User: Here are the two sequences I'm starting from.
Target, a DUF1033 family protein from Bacillaceae (possibly one domain of it): MENNWKVIITKSDVEPWWFFENWEEDIEKQWTCPTKEEAVEKFIEELKICKEKYPSIKHKNFTTVAFWNPEEIEFCVACDDDLQIYHGLILMENEKPLLIEGENSLLLEIQKLLKG
Binder, a nanobody: EVQLVESGGGVVQPGGSLRLSCVASRITFKLYYIAWYRQTPGNQRDWLATIFARRGEAYADSVKGRFTVSRDNAKNTVYLQMNSLRPEDTALYYCRDEMTDYWGQGTLVTVSS

This is the structural model for those sequences.
Amino acid sequence: MENNWKVIITKSDVEPWWFFENWEEDIEKQWTCPTKEEAVEKFIEELKICKEKYPSIKHKNFTTVAFWNPEEIEFCVACDDDLQIYHGLILMENEKPLLIEGENSLLLEIQKLLKG
Amino acid sequence: EVQLVESGGGVVQPGGSLRLSCVASRITFKLYYIAWYRQTPGNQRDWLATIFARRGEAYADSVKGRFTVSRDNAKNTVYLQMNSLRPEDTALYYCRDEMTDYWGQGTLVTVSS
């Protein structure tokens, strides 16, 4: 059984780590990578791009990250109100966010980028 | 700036019920992205439930089926209805505005026989 590694970018009114039913409809871009290392490198590349592009960032367990601009809102007719738009970045292994363990230097770089 | 005040805590027997309230004071405050957490001494705060704008609610597995989050916009209040309470539910309960990272002061729930 081969592992599947993906890097996914979403646009949604919720953070990317909730995985509500039909969350895949929020995907704007994705990359399927042949190796874990390639997926991690792509994730880091996109993480750096998004860190420079958006003023706000938070994450859950390092591999699901939400970026936003407080001024990027969209009116929700059903809510009669504006909703915050989040840009999500996900590093996936076999349909779940990759769990960071061990001392791999690329995984440590992810941790440093999200701490600081 | 958001001010959140929790209430409704108390002492209850196992199997009992309590309803916690989280009252928000800002006029433009949206009652979306309000979460409930709980904390026992020496531990990190555990996420329990969140109410969303369009997606409904989400629950931690430990409370799914027993706890329900809801809101009443007229009262600027988010509720946590807690049913089938167990001794391990004893904790200080907080509401949090996930957008501003503001916490309330907490309300104590004790479940004891």
């Amino acid at each position: 059984m081969e592992n599947n590694w993906k890097v996914i970018i979403t646009k949604s009114d919720v953070e990317p780590w909730w995985f509500f039913e039909n969350w895949e409809e929020d995907i704007e871009k994705q990359w399927t990578c042949p190796t874990k290392e390639e997926a991690v490198e792509k994730f880091i590349e996109e993480l750096k791009i998004c860190k420079e592009k958006y003023p706000s960032i938070k994450h859950k367990n390092f591999t699901t990250v939400a970026f936003w601009n407080p001024e990027e809102i969209e009116f929700c007719v059903a809510c009669d109100d504006d909703l915050q738009i989040y840009h999500g970045l996900i590093l996936m292994e076999n349909e779940k966010p990759l769990l960071i363990e061990g001392e791999n230097s690329l995984l440590l770089e992810i941790q440093k980028l999200l701490k600081g | 700036e958001v001010q959140l005040v929790e209430s409704g805590g108390g002492v209850v027997q196992p199997g009992g019920s309590l309803r916690l309230s989280c009252v928000a004071s800002r006029i433009t405050f949206k009652l979306y992205y309000i979460a409930w957490y709980r904390q026992t001494p020496g531990n990190q705060r555990d996420w329990l439930a969140t109410i969303f704008a369009r997606r409904g609610e989400a629950y931690a597995d430990s409370v799914k089926g027993r706890f329900t989050v809801s809101r009443d916009n007229a009262k600027n209040t988010v509720y946590l209805q807690m049913n089938s309470l167990r001794p391990e539910d004893t904790a200080l309960y907080y509401c949090r505005d996930e957008m501003t990272d503001y916490w309330g002061q907490g309300t104590l729930v004790t479940v004891s026989s």
Where does the binder sit?

Reply: On a target patch mixing acidic and greasy residues. The binder's Arg54 and Arg55 form salt bridges with the target's Asp13, and Arg55 also reaches Asp26. The binder's Phe52 lies against the target's Val14, Trp18 and Phe20, Trp47 and Ala58 rest on Trp18, Tyr33 meets Asp13 and Val14, Lys30 meets Asp81, and Met99 meets Gln84. Numbers simply count along each chain. Nothing here has been tested at the bench: the structures and all effects on binding are model predictions.

User: Is Tyr33 to Val something I'd regret ordering, binding-wise?

Reply: Tyr33 hydrogen-bonds to the backbone of the target's Asp13 and packs against Val14. Probably, yes: predicted binding gets worse, so the starting design remains the running best. The model finds no pose for Val33 that it trusts. Valine's side chain can't hydrogen-bond, which may be the cost.

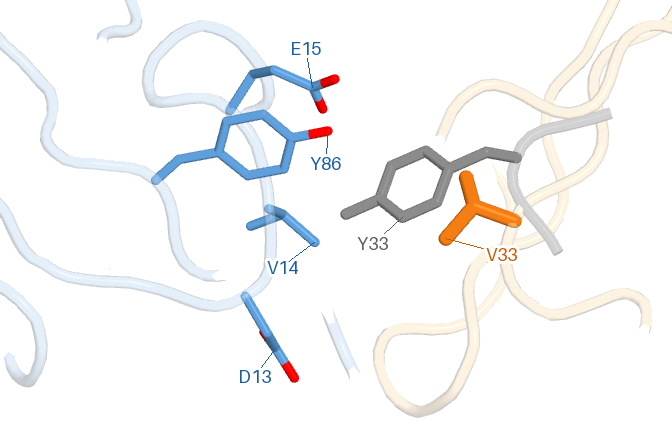
Tyr33 to Val, with the old side chain in gray, the new one in orange, and the target's Asp13, Val14, Glu15 and Tyr86 in blue. Only one of the repeated predictions is pictured each time, with dashes for its possible hydrogen bonds; the discussion ignores those that don't recur across predictions.

User: Give me a call on Met99 to Tyr: keep, cut, or indifferent?

Reply: Met99 packs on the target's Gln84. Keep; predicted binding improves, and Tyr99 joins the running best. It packs on the same Gln84, so the contacts alone don't explain the gain. Tyrosine's larger, aromatic side chain is a plausible reason.

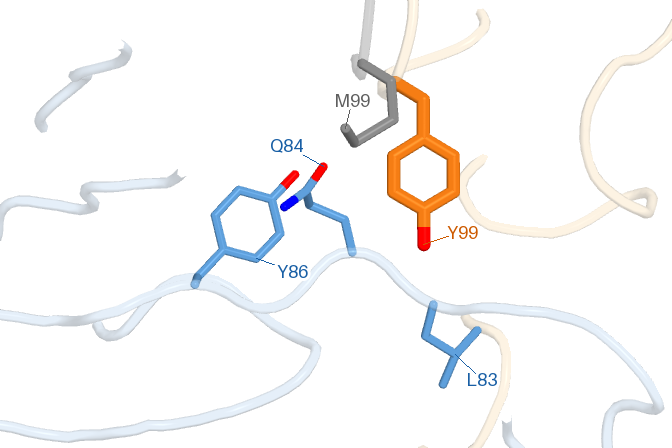
Met99 to Tyr, beside the target's Leu83, Gln84 and Tyr86.

User: Would Arg54 to Phe likely compromise the hold of the binder on the target?

Reply: Arg54 has a salt bridge with the target's Asp13 and packs on Cys76, Cys79 and Leu83. Yes, and badly: the mutant is predicted far worse, and the running best keeps Arg54. No reliable pose emerges for Phe54. Phenylalanine is greasy enough for the packing but has no charge to offer Asp13, the likely problem.

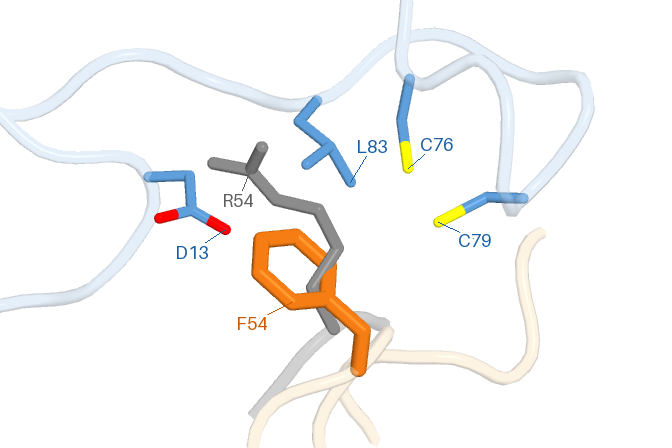
Arg54 to Phe, beside the target's Asp13, Cys76, Cys79 and Leu83.

User: Is the Arg55 to Ile variant worse at binding than the running best?

Reply: Arg55 bridges the target's Asp13 and Asp26, hydrogen-bonds to Ser12, and packs on Val14 and Phe20. Yes, the model expects it to be far worse, so Arg55 stays. Ile55 has no dependable pose either. Isoleucine can't replace the charge or the hydrogen bond, which probably matters beside two aspartates.

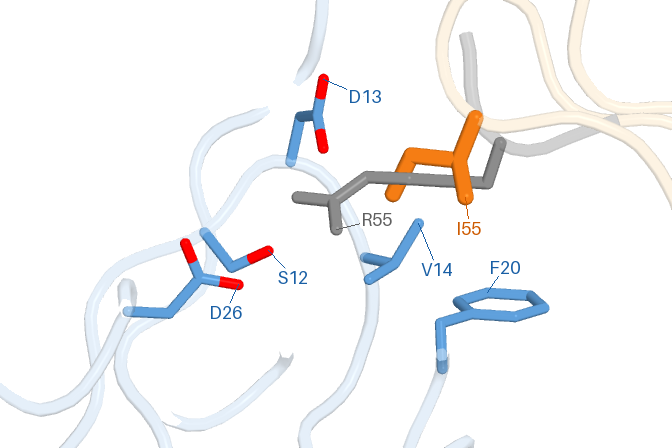
Arg55 to Ile, beside the target's Ser12, Asp13, Val14, Phe20 and Asp26.

User: Is binding better after Ala58 to Arg, or not?

Reply: Ala58 packs on the target's Trp18 and Phe20. Better, by prediction, and Arg58 is carried forward. It packs on the same two aromatics, while the binder's Ala53 loses its contact with Leu83. Arginine's longer side chain can probably cover more of those rings than alanine's single methyl.

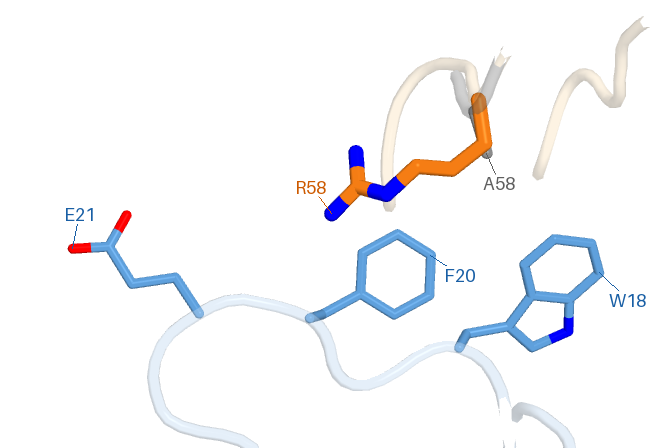
Ala58 to Arg, beside the target's Trp18, Phe20 and Glu21.

User: Would I regret ordering Tyr33 to Gln?

Reply: In the running best, Tyr33 hydrogen-bonds to the target's Glu15 and Trp18 and packs on Glu15. Probably; predicted binding gets worse, and Tyr33 stays. Gln33 keeps only the Glu15 hydrogen bond. Nearby, the binder's Tyr32 loses its contacts with Cys79, though Thr50 gains packing on Trp18 and Glu98 a backbone hydrogen bond to Lys58. The lost contacts at 32 and 33 may outweigh those gains.

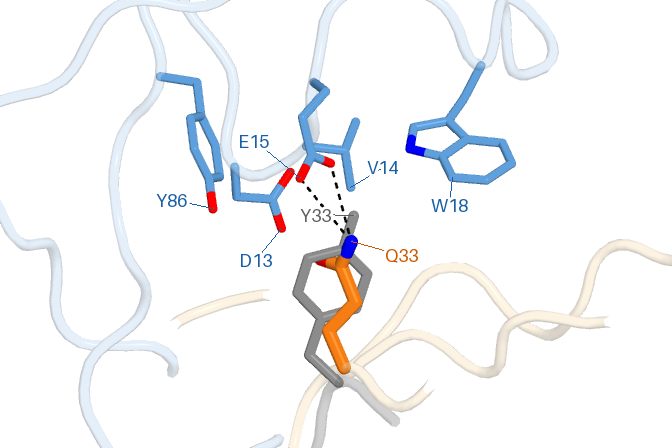
Tyr33 to Gln, beside the target's Asp13, Val14, Glu15, Trp18 and Tyr86.

User: Phe52 to Ile: keep, cut, or indifferent?

Reply: Phe52 packs on the target's Val14, Trp18 and Phe20. Cut; the predicted loss is large, and Phe52 stays. The model can't place Ile52 with confidence. Isoleucine is still greasy, but it lacks the flat ring that likely suits this aromatic pocket.

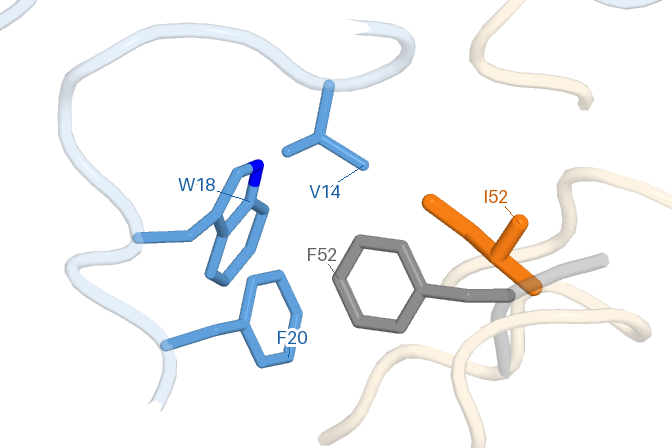
Phe52 to Ile, with the mutant laid onto the earlier design's pose, beside the target's Val14, Trp18 and Phe20.

User: Would Arg58 to Asn compromise the hold on the target?

Reply: Arg58 packs on the target's Trp18 and Phe20. Likely yes, with a large predicted loss; the running best keeps Arg58. Asn58 only grazes those aromatics, and the binder's Tyr32 loses its packing on Cys79. Asparagine is probably too short to cover the rings.

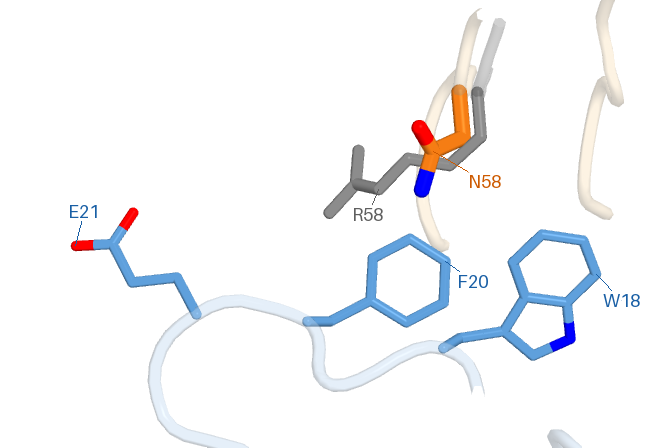
Arg58 to Asn, beside the target's Trp18, Phe20 and Glu21.

User: Is the Phe29 to Tyr variant worse at binding than the running best?

Reply: Phe29 makes only a glancing contact with the target's Asp81. Yes, it is predicted worse, so Phe29 stays for now. Tyr29 has no lasting contact, and the binder's Tyr32 again loses its packing on Cys79. That indirect loss may contribute, but the contacts give no firm explanation.

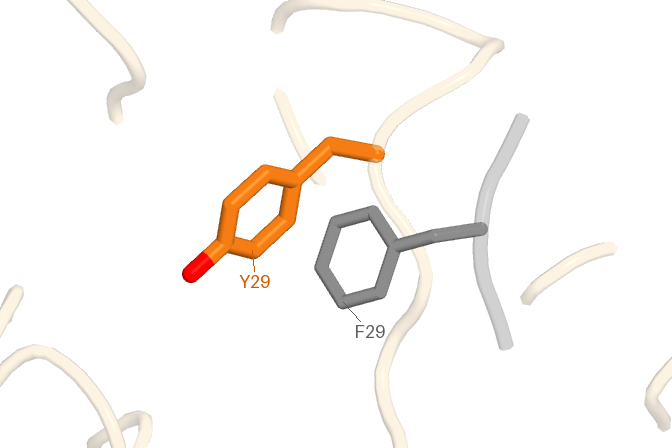
Phe29 to Tyr, with the old binder laid onto the new pose and no target residue close enough to be drawn.

User: Is binding better after Phe29 to Tyr plus Tyr32 to Gly, or not?

Reply: Phe29 is still the glancing contact, while Tyr32 hydrogen-bonds to the backbone of the target's Cys79 and packs on Cys79 and Asp81. Better, the model predicts, and both mutations enter the running best. Gly32 barely meets Asp81, but the binder's Lys30 now packs there. Since Tyr29 alone is predicted to hurt, the gain depends on Gly32, at least alongside Tyr29. Losing the bulky ring may make room for the oppositely charged lysine.

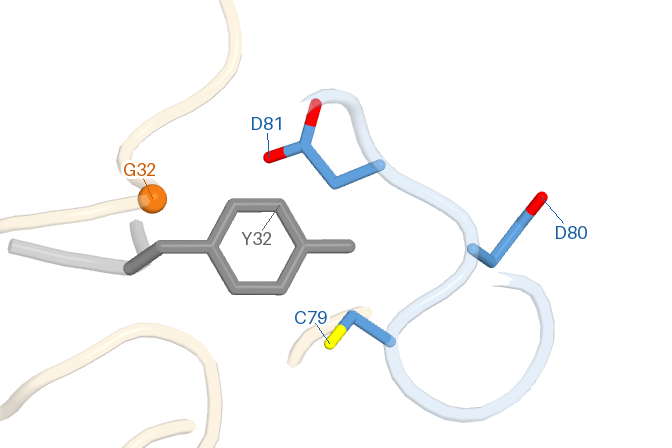
Tyr32 to Gly, from the mutant that also carries Phe29 to Tyr, beside the target's Cys79, Asp80 and Asp81.

User: Is Ala53 to Val one to regret?

Reply: Ala53 lightly touches the target's Cys79 and Leu83. Probably; predicted binding worsens, and Ala53 stays. Yet Val53 packs on Cys79, Asp81 and Leu83, and the binder's Lys30 gains a backbone hydrogen bond to Asp81. The contacts look richer, so they don't explain the loss.

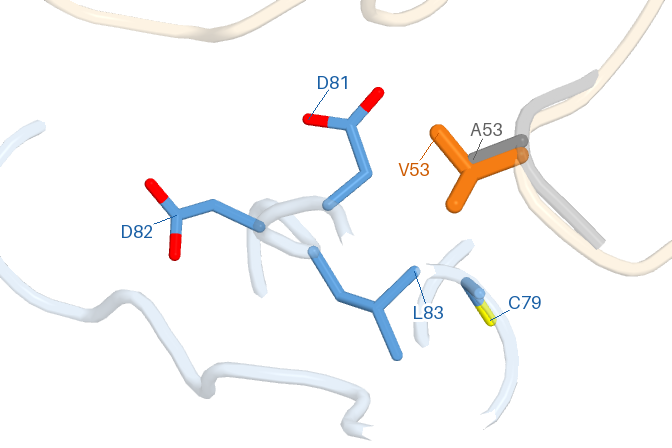
Ala53 to Val, beside the target's Cys79, Asp81, Asp82 and Leu83.

User: Your call on a triple: Gly32 to Tyr, Arg54 to Ser and Arg58 to Met?

Reply: Gly32 barely meets the target's Asp81. Arg54 bridges Asp13 and packs on Cys79 and Leu83, and Arg58 covers Trp18 and Phe20. Cut; the mutant is predicted far worse, and none of the three is kept. Tyr32 packs on Asp81, but Lys30 loses its place there. Ser54 manages a hydrogen bond to Asp13, and Met58 still packs on both aromatics. Serine's missing charge is a likely factor, though the trio can't show how the blame divides.

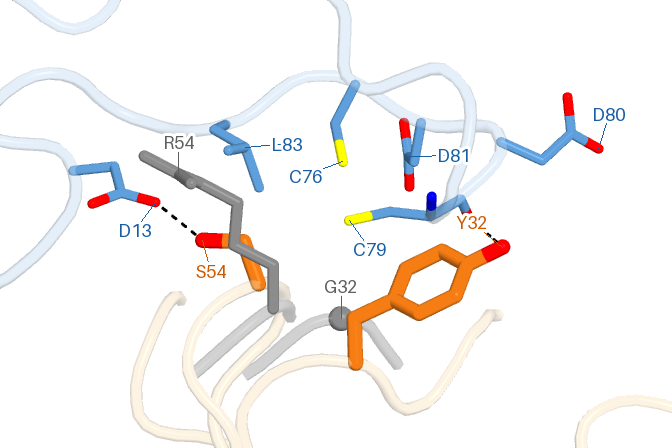
Arg54 to Ser and Gly32 to Tyr, from the triple mutant, beside the target's Asp13, Cys76, Cys79, Asp80, Asp81 and Leu83.

User: Tyr33 to Gln again, now with Tyr29 and Gly32 in place. Would it compromise the hold?

Reply: Tyr33 still hydrogen-bonds to the target's Glu15 and Trp18 and packs on Glu15. Unlikely; the hold is predicted to tighten, and Gln33 is carried forward. As before, Gln33 keeps just the Glu15 hydrogen bond. This time its neighbors gain: Tyr29 packs on Asp82, while Lys30 packs on Asp80 and makes a backbone hydrogen bond to Asp82. The benefit probably comes through them, so the value of Gln33 depends on its surroundings.

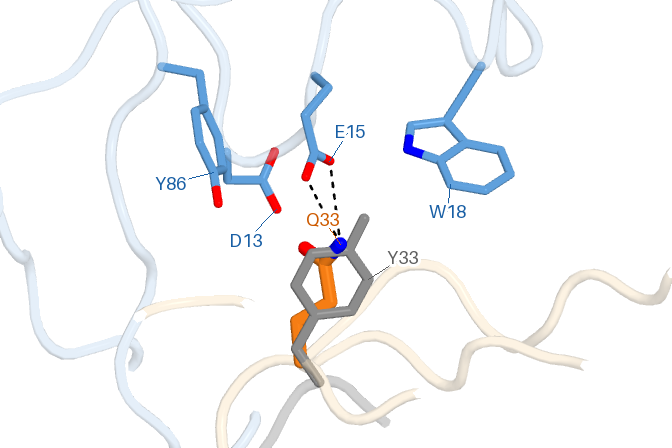
Tyr33 to Gln in the later background, beside the target's Asp13, Glu15, Trp18 and Tyr86.

User: Is the Gly32 to Tyr variant, on its own, worse than the running best?

Reply: Gly32 makes a backbone hydrogen bond to the target's Asp81. Yes, far worse by prediction, so Gly32 stays. Tyr32 packs on Asp81 and Asp82, and Arg58 gains a hydrogen bond to Trp18's backbone. But Tyr29 loses Asp82, and Lys30 trades its salt bridge with Asp80 for one with Asp81. The bulky ring probably crowds its neighbors out of a better arrangement.

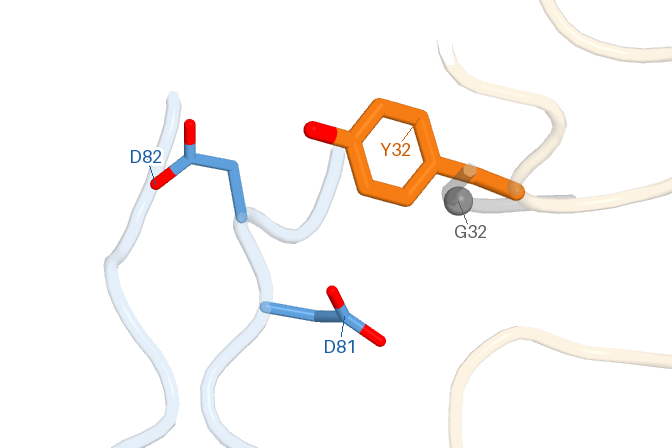
Gly32 to Tyr, beside the target's Asp81 and Asp82.

User: Is binding better after Ile34 to Met, Ala53 to Val and Glu98 to Asp together, or not?

Reply: Ile34 has no lasting target contact, Ala53 packs on the target's Asp81, and Glu98 sits near Glu15, a like charge. Better, yes, as modelled, and all three join the running best. Val53 packs on Cys79, Asp81 and Leu83, Met34 still touches nothing steadily, and Asp98 remains near Glu15. The binder's Arg96 also ends up near Lys58, another like charge. Valine's extra greasy surface may help, but Val53 alone was predicted to hurt before Gln33 arrived, so the credit can't be assigned.

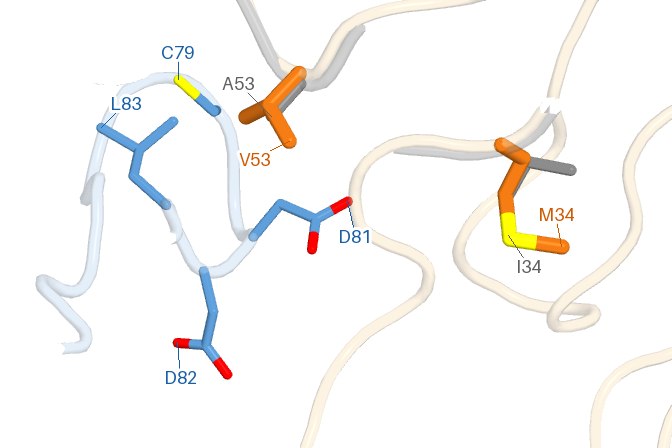
Ala53 to Val and Ile34 to Met, from the triple mutant, beside the target's Cys79, Asp81, Asp82 and Leu83.

User: Would I regret Gly32 to Tyr, Val53 to Ala and Tyr99 to Leu together?

Reply: Gly32 has its backbone hydrogen bond to the target's Asp81, and Val53 packs on Cys79, Asp81 and Leu83. Tyr99 hydrogen-bonds to the backbone of Asp82 and Gln84 and packs on Leu83 and Gln84. Probably, and strongly: the mutant is predicted far worse, and the running best is unchanged. Tyr32 packs on Asp81, Ala53 only skims Cys79 and Leu83, and Leu99 keeps just Gln84. Leucine's side chain can't hydrogen-bond, a likely part of the loss, but the three effects can't be separated.

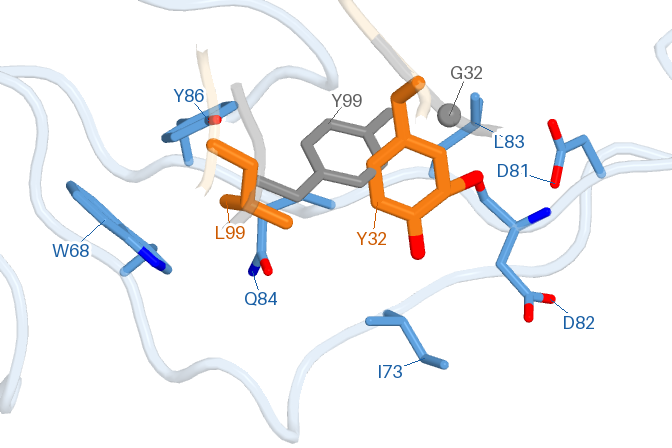
Tyr99 to Leu and Gly32 to Tyr, from the triple mutant, beside the target's Trp68, Ile73, Asp81, Asp82, Leu83, Gln84 and Tyr86.

User: Thr28 to His: keep, cut, or indifferent?

Reply: Thr28 barely reaches the target's Asp82. Indifferent; predicted binding is flat, and Thr28 stays. His28 has no steady contact. The backbone hydrogen bonds from Lys30 to Asp82 and Leu31 to Asp81 also disappear, and the contacts don't show why that costs nothing. Position 28 itself probably has little to lose.

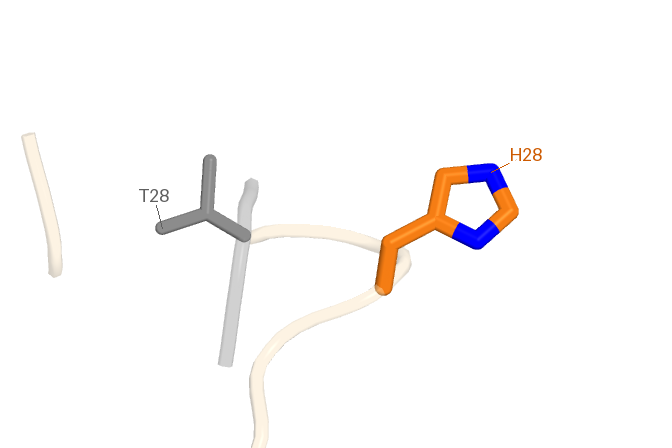
Thr28 to His, with the old binder laid onto the new pose and no target residue close enough to be drawn.

User: That was the last mutant. Which design comes out on top?

Reply: The one from the Met34, Val53 and Asp98 mutant, which also carries Tyr29, Gly32, Gln33, Arg58 and Tyr99. It is predicted to bind far better than the starting design.
Final binder: EVQLVESGGGVVQPGGSLRLSCVASRITYKLGQMAWYRQTPGNQRDWLATIFVRRGERYADSVKGRFTVSRDNAKNTVYLQMNSLRPEDTALYYCRDDYTDYWGQGTLVTVSS

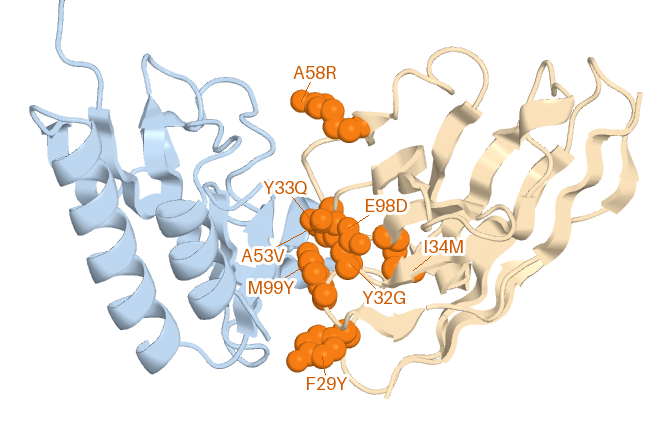
The whole final complex, with the target in pale blue, the binder in pale orange, and the side chains that differ from the start as orange spheres.

User: So what does this target want from a binder?

Reply: The predictions favor arginine at 54 and 55, facing the target's Asp13; greasy replacements for either are expected to cost a lot. They favor phenylalanine at 52, against Val14, Trp18 and Phe20, and a long side chain at 58 over the same aromatics: arginine beats alanine and asparagine, while methionine appears only in a losing trio. At 99, tyrosine beats methionine and can hydrogen-bond to the target's backbone; leucine is untested alone.

Near the acidic stretch from Asp80 to Asp82, they favor a small residue at 32, leaving Lys30 and the loop backbone free to engage it. With Tyr29 present, glycine beats tyrosine there. Position 33 needs a polar side chain rather than valine, with glutamine ahead of tyrosine only once Tyr29 and Gly32 are in place.

Some doubts remain. Val53 pays off only in company, and the roles of Met34 and Asp98 are unresolved. What to avoid is clearer: losing the positive charge facing Asp13, shortening the side chain at 58, or putting bulk back at 32. And a mutation that fails in one background can deserve a second look in another, as Gln33 does.